The target is the UPF0102 protein IMX26_04415, from Bacteria.

Target sequence: MSYNIVLGARGEKLACKYLKHKGYKIIETNFRCKLGEIDIIAEHRDTLVFVEVKTRTGDKYGLPQEAITNHKKLKIKRTAQFYMASKHIDMQLFLFRFDCIALVLKKGSNRPEYFRHIKNIYL

Starting nanobody (VHH), numbered sequentially: QVQLQESGGGLVQPGGSLRLSCAASGDGFDDYIMGWYRQAPGHQRELVAVKYLRAGTRYTESVKGRFTISRDNARKMVYLQMNSLKPEDTAVYYCNAVLRLRILIRTGSGNYWGQGTQVTVSS

Co-folded model of the target and the binder:
Amino acid sequence: MSYNIVLGARGEKLACKYLKHKGYKIIETNFRCKLGEIDIIAEHRDTLVFVEVKTRTGDKYGLPQEAITNHKKLKIKRTAQFYMASKHIDMQLFLFRFDCIALVLKKGSNRPEYFRHIKNIYL
Amino acid sequence: QVQLQESGGGLVQPGGSLRLSCAASGDGFDDYIMGWYRQAPGHQRELVAVKYLRAGTRYTESVKGRFTISRDNARKMVYLQMNSLKPEDTAVYYCNAVLRLRILIRTGSGNYWGQGTQVTVSS
């Protein structure tokens, strides 16, 4: 398993712990289809929340919440729409949004040096 | 699971008022998002109002300021107060109960409808 896959899995685990502590209910992680991937799918206060987790190591310069390209935004939106359709979720009734969790990890530590939850990133 | 029975429909003149009631029976009423939908002949069923568990209420634009949804969990009742009624409000009104997202997605069930009650706004 590559270093980046292991790093991403550590970041996602921490993001899930954070979300649960904040009262989110995790529905599914690592949803994949032909259109793309979604790292975390959760429910919070009657809202379906699609979360992208960006993880960096502390030995890299720059913050992990860098701007997402229009192509990436469209891909994530299409993947979420597919998910909702496949689960027969009425988009007229249910609220949904897209969030990002950005974190920086030290090598060998599960305590992040940086952690930020950014809500509604695709307004 | 829950069963729903609407009442309070009828014939009313433009500018008049009606109060719709929805009686729920069965277990777990407090876990349902409650809503009112309407369907006019030749149209798709549309959301009118929803009372979320934690996110408050939402109304379709054409009824904002005129209609009020409320619920009484002790009596397992949901209400729709309809004021300043217009001919365009003429429809069959349906009560709807939907389990919170996490449970609905996990079980594939928990979306229930009443039989409907006719509202006619005519001089």
């Amino acid at each position: 398993m590559s270093y980046n896959i292991v790093l991403g899995a550590r970041g996602e685990k921490l993001a899930c712990k954070y979300l649960k502590h904040k009262g989110y209910k995790i529905i599914e992680t690592n949803f994949r289809c032909k259109l793309g991937e979604i790292d975390i799918i959760a429910e919070h206060r009657d809202t379906l929340v699609f979360v992208e987790v960006k993880t960096r190591t502390g030995d890299k310069y720059g913050l992990p919440q860098e701007a997402i390209t229009n192509h990436k935004k469209l891909k994530i939106k299409r993947t979420a729409q597919f998910y909702m359709a496949s689960k027969h979720i009425d988009m007229q009734l249910f609220l949904f949004r897209f969030d990002c969790i950005a974190l920086v990890l030290k090598k060998g530590s599960n305590r992040p040096e940086y952690f930020r939850h950014i809500k509604n990133i695709y307004l | 699971q829950v069963q729903l029975q609407e009442s309070g429909g009828g014939l009313v003149q433009p500018g008049g008022s009606l109060r719709l009631s929805c009686a729920a029976s069965g277990d777990g009423f407090d876990d349902y998002i409650m809503g009112w939908y309407r369907q006019a002949p030749g149209h798709q069923r549309e959301l009118v109002a929803v009372k979320y568990l934690r996110a408050g209420t939402r109304y379709t634009e054409s009824v904002k300021g005129r209609f009020t949804i409320s619920r009484d969990n002790a009596r397992k009742m949901v209400y729709l107060q309809m004021n300043s009624l217009k001919p365009e409000d003429t429809a069959v009104y349906y009560c709807n109960a939907v389990l919170r997202l996490r449970i609905l997605i996990r079980t594939g069930s928990g979306n229930y409808w009443g039989q409907g009650t006719q509202v006619t706004v005519s001089s």

All structures and binding effects below are computed predictions, not measurements.

The I33Y mutant should bind the target more avidly than the starting nanobody, and it becomes the working design. In CDR1, isoleucine rests against target F94. Tyrosine instead lies against target D46 and hydrogen-bonds to it, so the gain plausibly comes from a longer, polar-tipped side chain reaching that acidic loop residue.

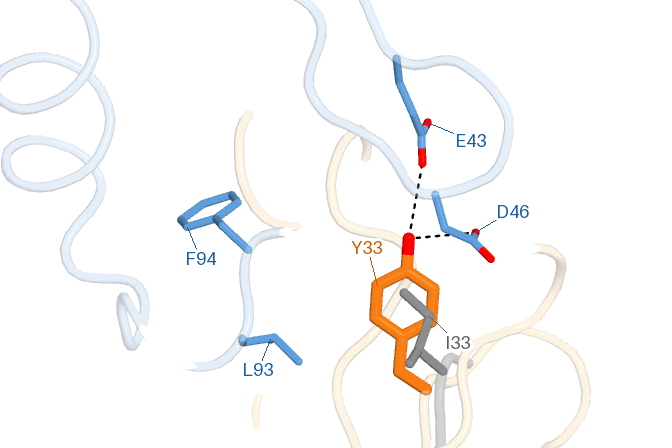
I33Y near target E43, D46, L93 and F94, with the old side chain gray, the new one orange and target residues blue. Here and below, any dashes link polar atoms that lie close in one sampled model; the description keeps to bonds found in a majority of the models.

For Y52T+R54E+L101I+I105D, predicted affinity declines sharply, and the changes are dropped. No reliable pose emerges, so only the old contacts offer clues. Binder Y52 lies across target D46, L93 and L95, and binder I105 touches target I27, K87 and I89. Shrinking the first and putting a charge on the second could both hurt, but neither is tested alone here.

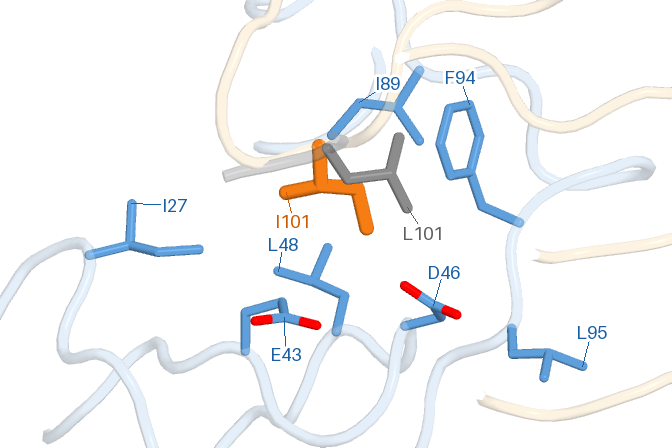
L101I with target I27, E43, D46, L48, I89, F94 and L95.

L101V is a large predicted improvement and becomes the working design. Leucine at this CDR3 position contacts target I89 and F94. Valine keeps both and also touches target E43 and L48, while neighboring binder R100 gains a salt bridge to E43. A shorter hydrophobic side chain apparently lets the loop settle more snugly against the target's strands.

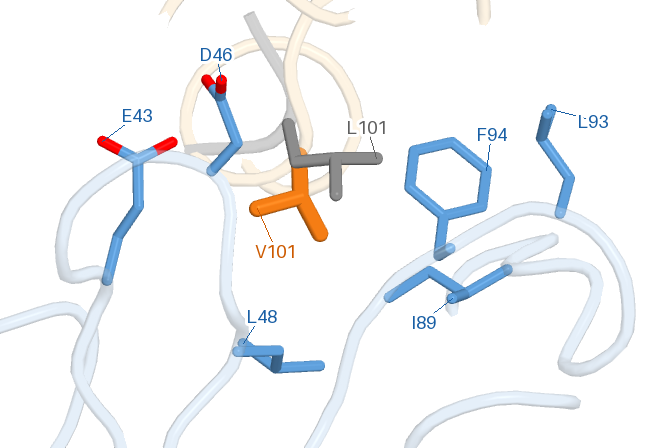
L101V with target E43, D46, L48, I89, L93 and F94.

Modelled binding by R54K resembles that of the working design, so arginine stays. This CDR2 residue lies against target R45 and D46, with a backbone hydrogen bond to D46 and its positive charge close to that of R45. Lysine avoids the close approach of charges and adds a backbone hydrogen bond to R45, without a net benefit.

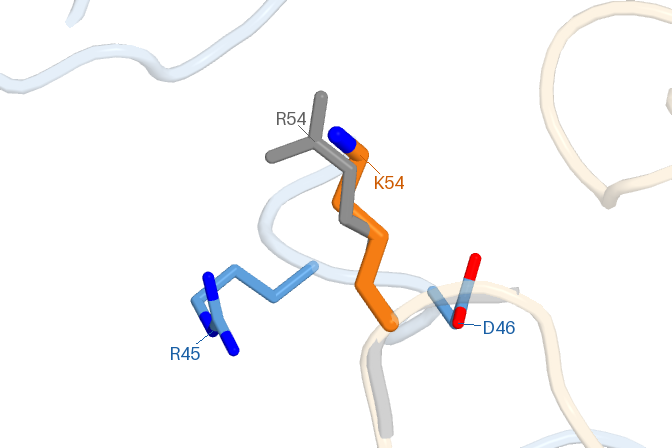
R54K beside target R45 and D46.

The R54F mutant should also bind about as well as the working design, and it is not kept. Phenylalanine removes the charge altogether, yet still touches target R45 and D46 and retains the backbone bond to D46. That suggests the main chain matters more here than the side chain.

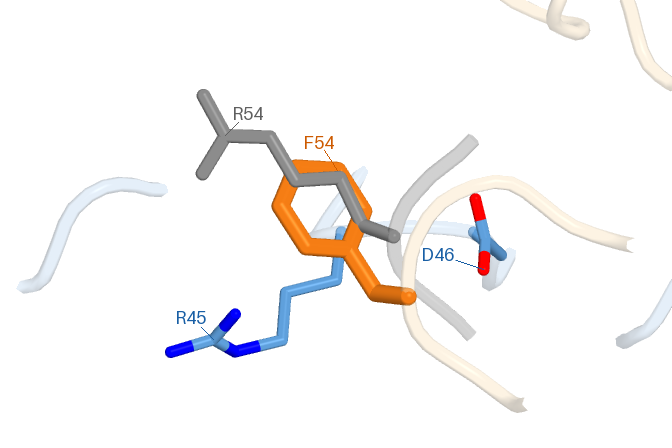
R54F beside target R45 and D46.

For Y33P+L53S+A55G+L104I, computed affinity falls steeply, and the set is discarded. The complex cannot be modelled with confidence. In the working design, binder Y33, L53 and A55 all hydrogen-bond to target D46, the latter two through backbone, and binder L104 touches target F94. Proline removes the tyrosine hydroxyl and glycine may loosen CDR2, though the individual effects are unknown.

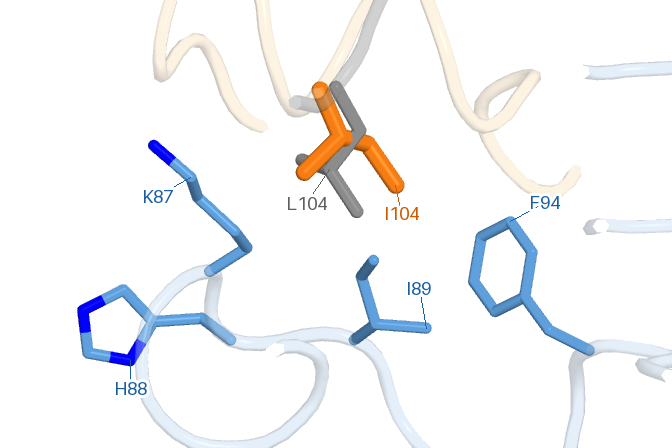
L104I with target K87, H88, I89 and F94.

R58I+V98W+R100H+V101W is a major predicted regression, again without a trustworthy pose, and nothing carries forward. Binder V98 and V101 both sit against target F94, so tryptophans could crowd that patch. The same mutant also replaces the arginines that hydrogen-bond to the backbone of target Q92 (binder R58) and pair with target E43 (binder R100), so crowding is only one possible cause.

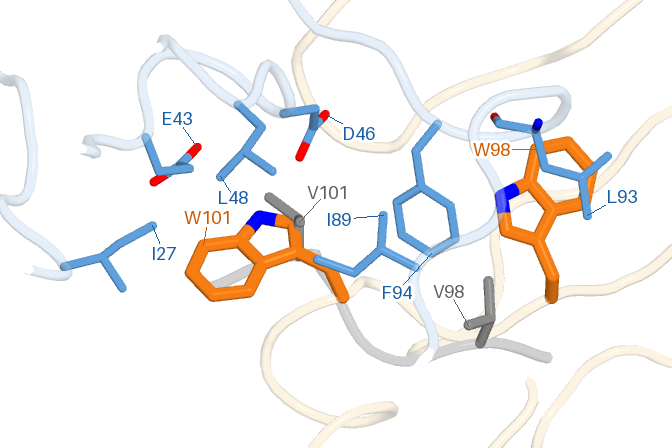
V101W and V98W with target I27, E43, D46, L48, I89, L93 and F94.

Predicted binding by L53Y matches that of the working design, which keeps its leucine. Either residue engages target D46 only through a backbone hydrogen bond, which probably explains the tolerance. Over in CDR3, binder R100 loses its salt bridge to target E43 and binder R102 its backbone bond to the same residue, at no evident cost.

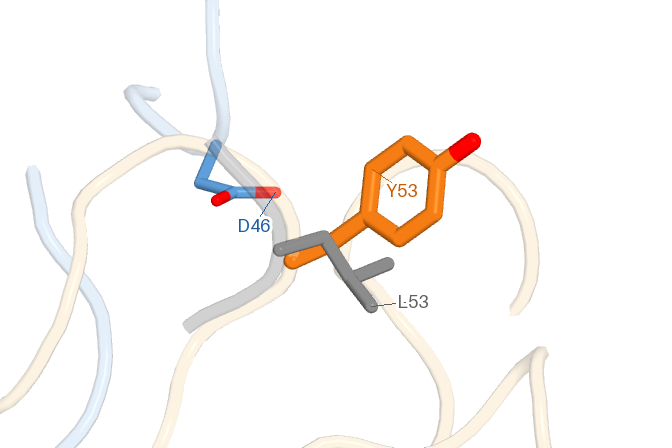
L53Y near target D46.

The Y52R+V101L+R102S+I105P mutant should bind far less avidly than the working design and is set aside. Arginine at 52 preserves the tyrosine's contacts, but CDR3 gives up a lot. Binder I105 touches target I27, L48, Y83, K87 and I89, whereas proline holds none of them steadily. Serine at 102 loses target I27 and trades the salt bridge with target E43 for a hydrogen bond. Leucine at 101 loses E43 and reverses an earlier large gain. The penalty may well be shared.

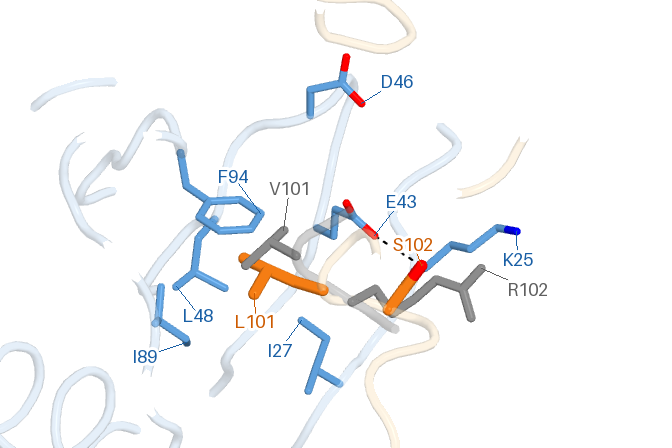
V101L and R102S with target K25, I27, E43, D46, L48, I89 and F94.

For V50G, predicted affinity drops heavily, so valine stays. This CDR2 valine presses against target L93, which glycine hardly reaches. Binder Y52 picks up contact with L93, but that does not compensate. The likely cost is lost hydrophobic cover for L93, perhaps along with a floppier binder strand.

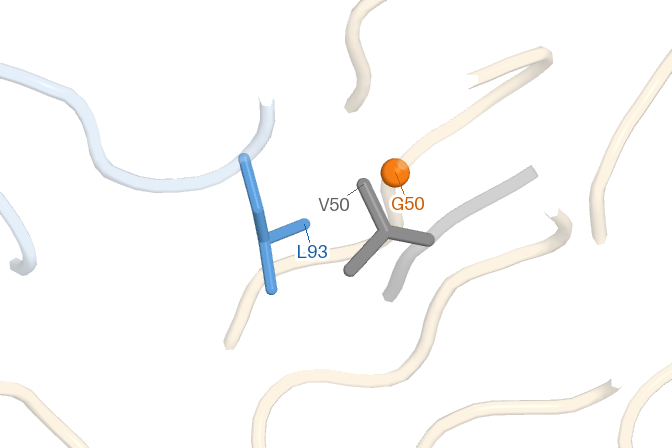
V50G beside target L93.

V50L+R54K+L104F+T107V is a predicted improvement, and all four changes enter the working design. Leucine at 50 maintains contact with target L93. At 104 in CDR3, leucine touches only target F94, while phenylalanine spreads onto target H88 and I89 too. Lysine at 54 again makes backbone bonds to target R45 and D46, and position 107 has no persistent target contact either way. Binder Y33 loses its hydrogen bond to D46 but still lies against it and F94. The broader ring contact at 104 is an appealing explanation, especially as R54K alone is neutral, but it is not isolated.

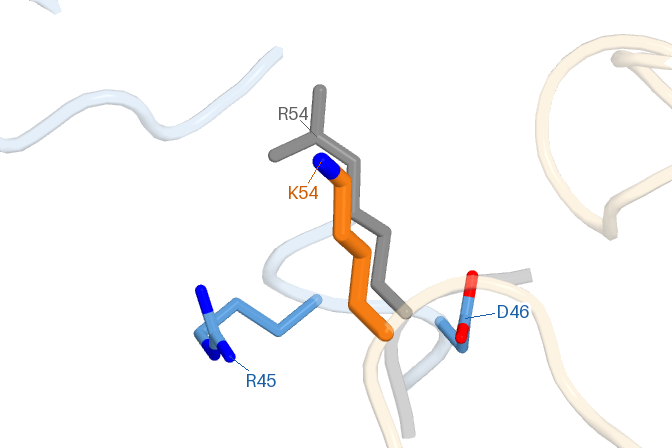
R54K, one of this mutant's changes, beside target R45 and D46.

Computed binding by R100K is on a par with the working design, and arginine is retained. Binder R100 now forms salt bridges with target E43 and D46, whereas lysine only grazes E43. As with L53Y, losing this ion pairing costs little, perhaps because water competes well for charged groups at a protein surface.

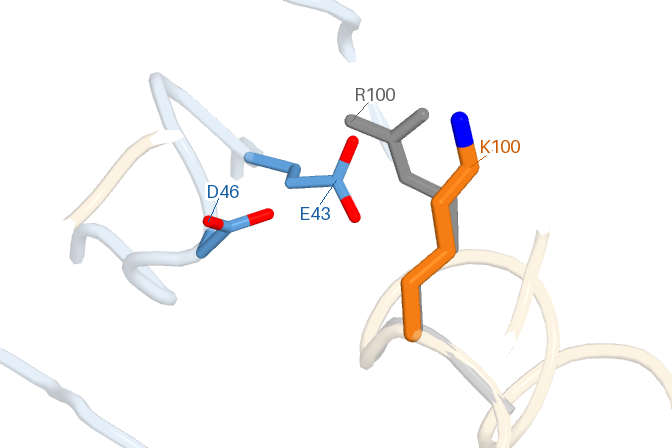
R100K near target E43 and D46.

The Y33W+L50T+L53I+V98W mutant should bind less avidly than the working design and is not adopted. Tryptophan at 33 hydrogen-bonds to target D46 and adds contact with target L93, and tryptophan at 98 extends to target D90. Threonine at 50 still touches L93, though it is more polar, and position 53 keeps its backbone bond. However, binder F104 comes away from target H88 and I89. The bulky rings may gain their own contacts at the expense of the surrounding fit.

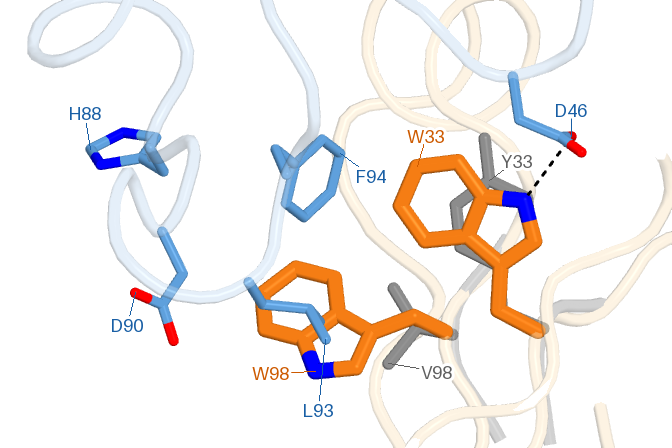
Y33W and V98W with target D46, H88, D90, L93 and F94.

For L50P, modelled affinity declines greatly, and leucine remains. Proline has no stable contact with target L93, and the effects spread: binder Y33 leaves target F94 for the backbone of target R45 and D46, and binder A55 loses its backbone bond to D46. Proline lacks a backbone NH and suits strands poorly, so it probably disturbs the base of CDR2 as well as uncovering L93.

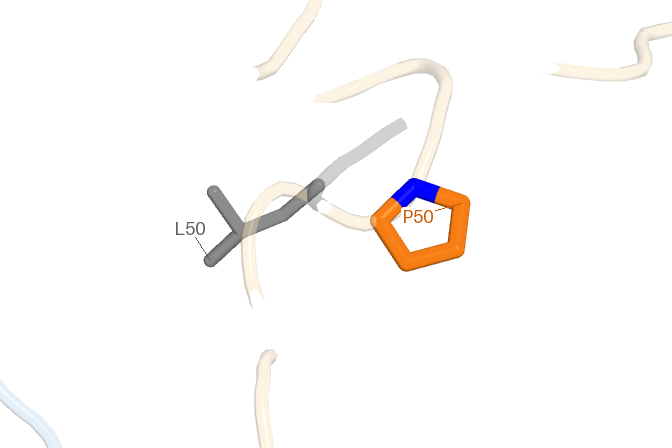
L50P, with the old binder laid onto the new pose and no target residue close enough to draw.

L53N+K54E+A55R+R100N is a predicted step down from the working design and is dropped. Glutamate at 54 does form a salt bridge with target R45, and positions 53 to 55 keep their backbone bonds to target D46. But arginine at 55 reaches target L95 and brings its charge near target R97, while asparagine at 100 loses the salt bridges to target E43 and D46. Binder V101 and R102 also shed contacts. Since R100K loses the bridges harmlessly, charge repulsion or the looser CDR3 seems a likelier cause.

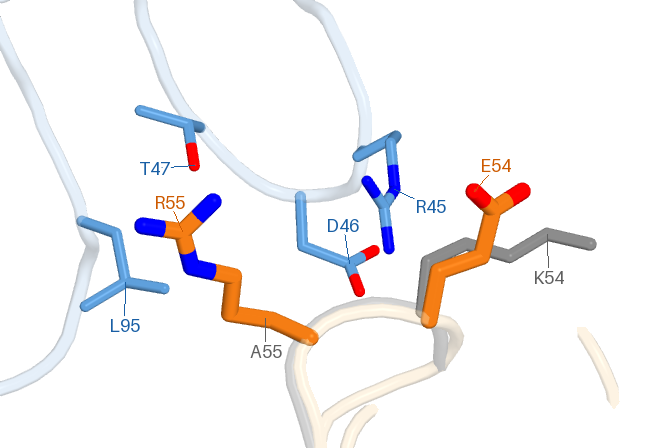
A55R and K54E with target R45, D46, T47 and L95.

Predicted binding by Y52I trails the working design by a wide margin, so tyrosine stays. Isoleucine still touches target D46 and L95 but cannot make the hydrogen bond to the backbone of target L93. Binder L53 and A55 also lose their backbone bonds to D46. The tyrosine thus appears both to anchor CDR2 and to position the residues that follow it.

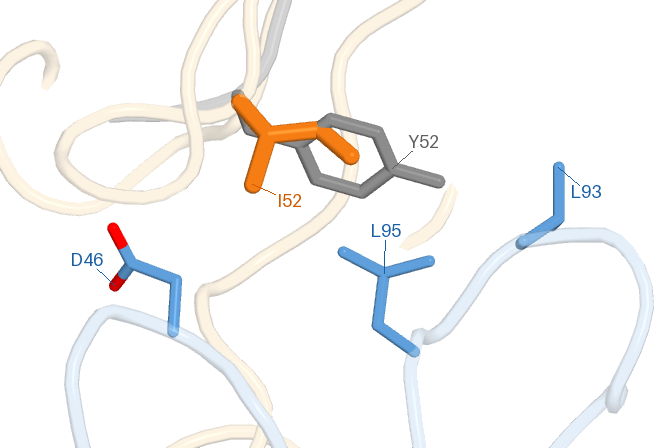
Y52I with target D46, L93 and L95.

The best design overall is I33Y+V50L+R54K+L101V+L104F+T107V, which is predicted to bind far better than the starting nanobody and has a confidently modelled interface.

Final sequence: QVQLQESGGGLVQPGGSLRLSCAASGDGFDDYYMGWYRQAPGHQRELVALKYLKAGTRYTESVKGRFTISRDNARKMVYLQMNSLKPEDTAVYYCNAVLRVRIFIRVGSGNYWGQGTQVTVSS

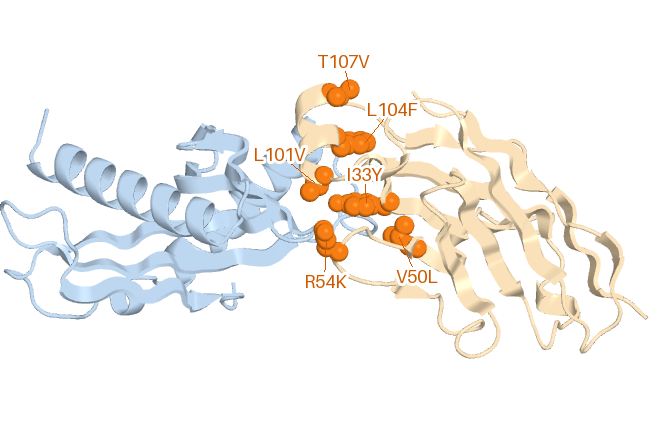
The final complex, with the target pale blue, the binder pale orange and side chains that differ from the start as orange spheres.

The predictions favor a binder that covers the target's hydrophobic I89, L93 and F94, along with nearby L48 and I27, using well-fitted nonpolar side chains. The clearest preferences are valine over leucine at binder position 101, and valine or leucine at 50 against target L93. Binder V98, F104 and I105 complete this surface in the best model, although none is tested alone.

The other main anchor is target D46. Here the predictions favor tyrosine over isoleucine at binder 33, and backbone hydrogen bonds from binder 53 to 55. They also favor tyrosine at 52, which lies against D46 and hydrogen-bonds to the backbone of target L93. Side chains at 53 and 54 look fairly free to vary. Binder R100 and R102 pair with target E43, but the R100 salt bridges appear dispensable.

The changes to avoid, going by the predictions, are glycine or proline at binder 50 and isoleucine at 52. On weaker evidence from combined mutants, the same goes for tryptophan at 98 or 101, aspartate or proline at 105, and a positive charge at 55 facing target R97.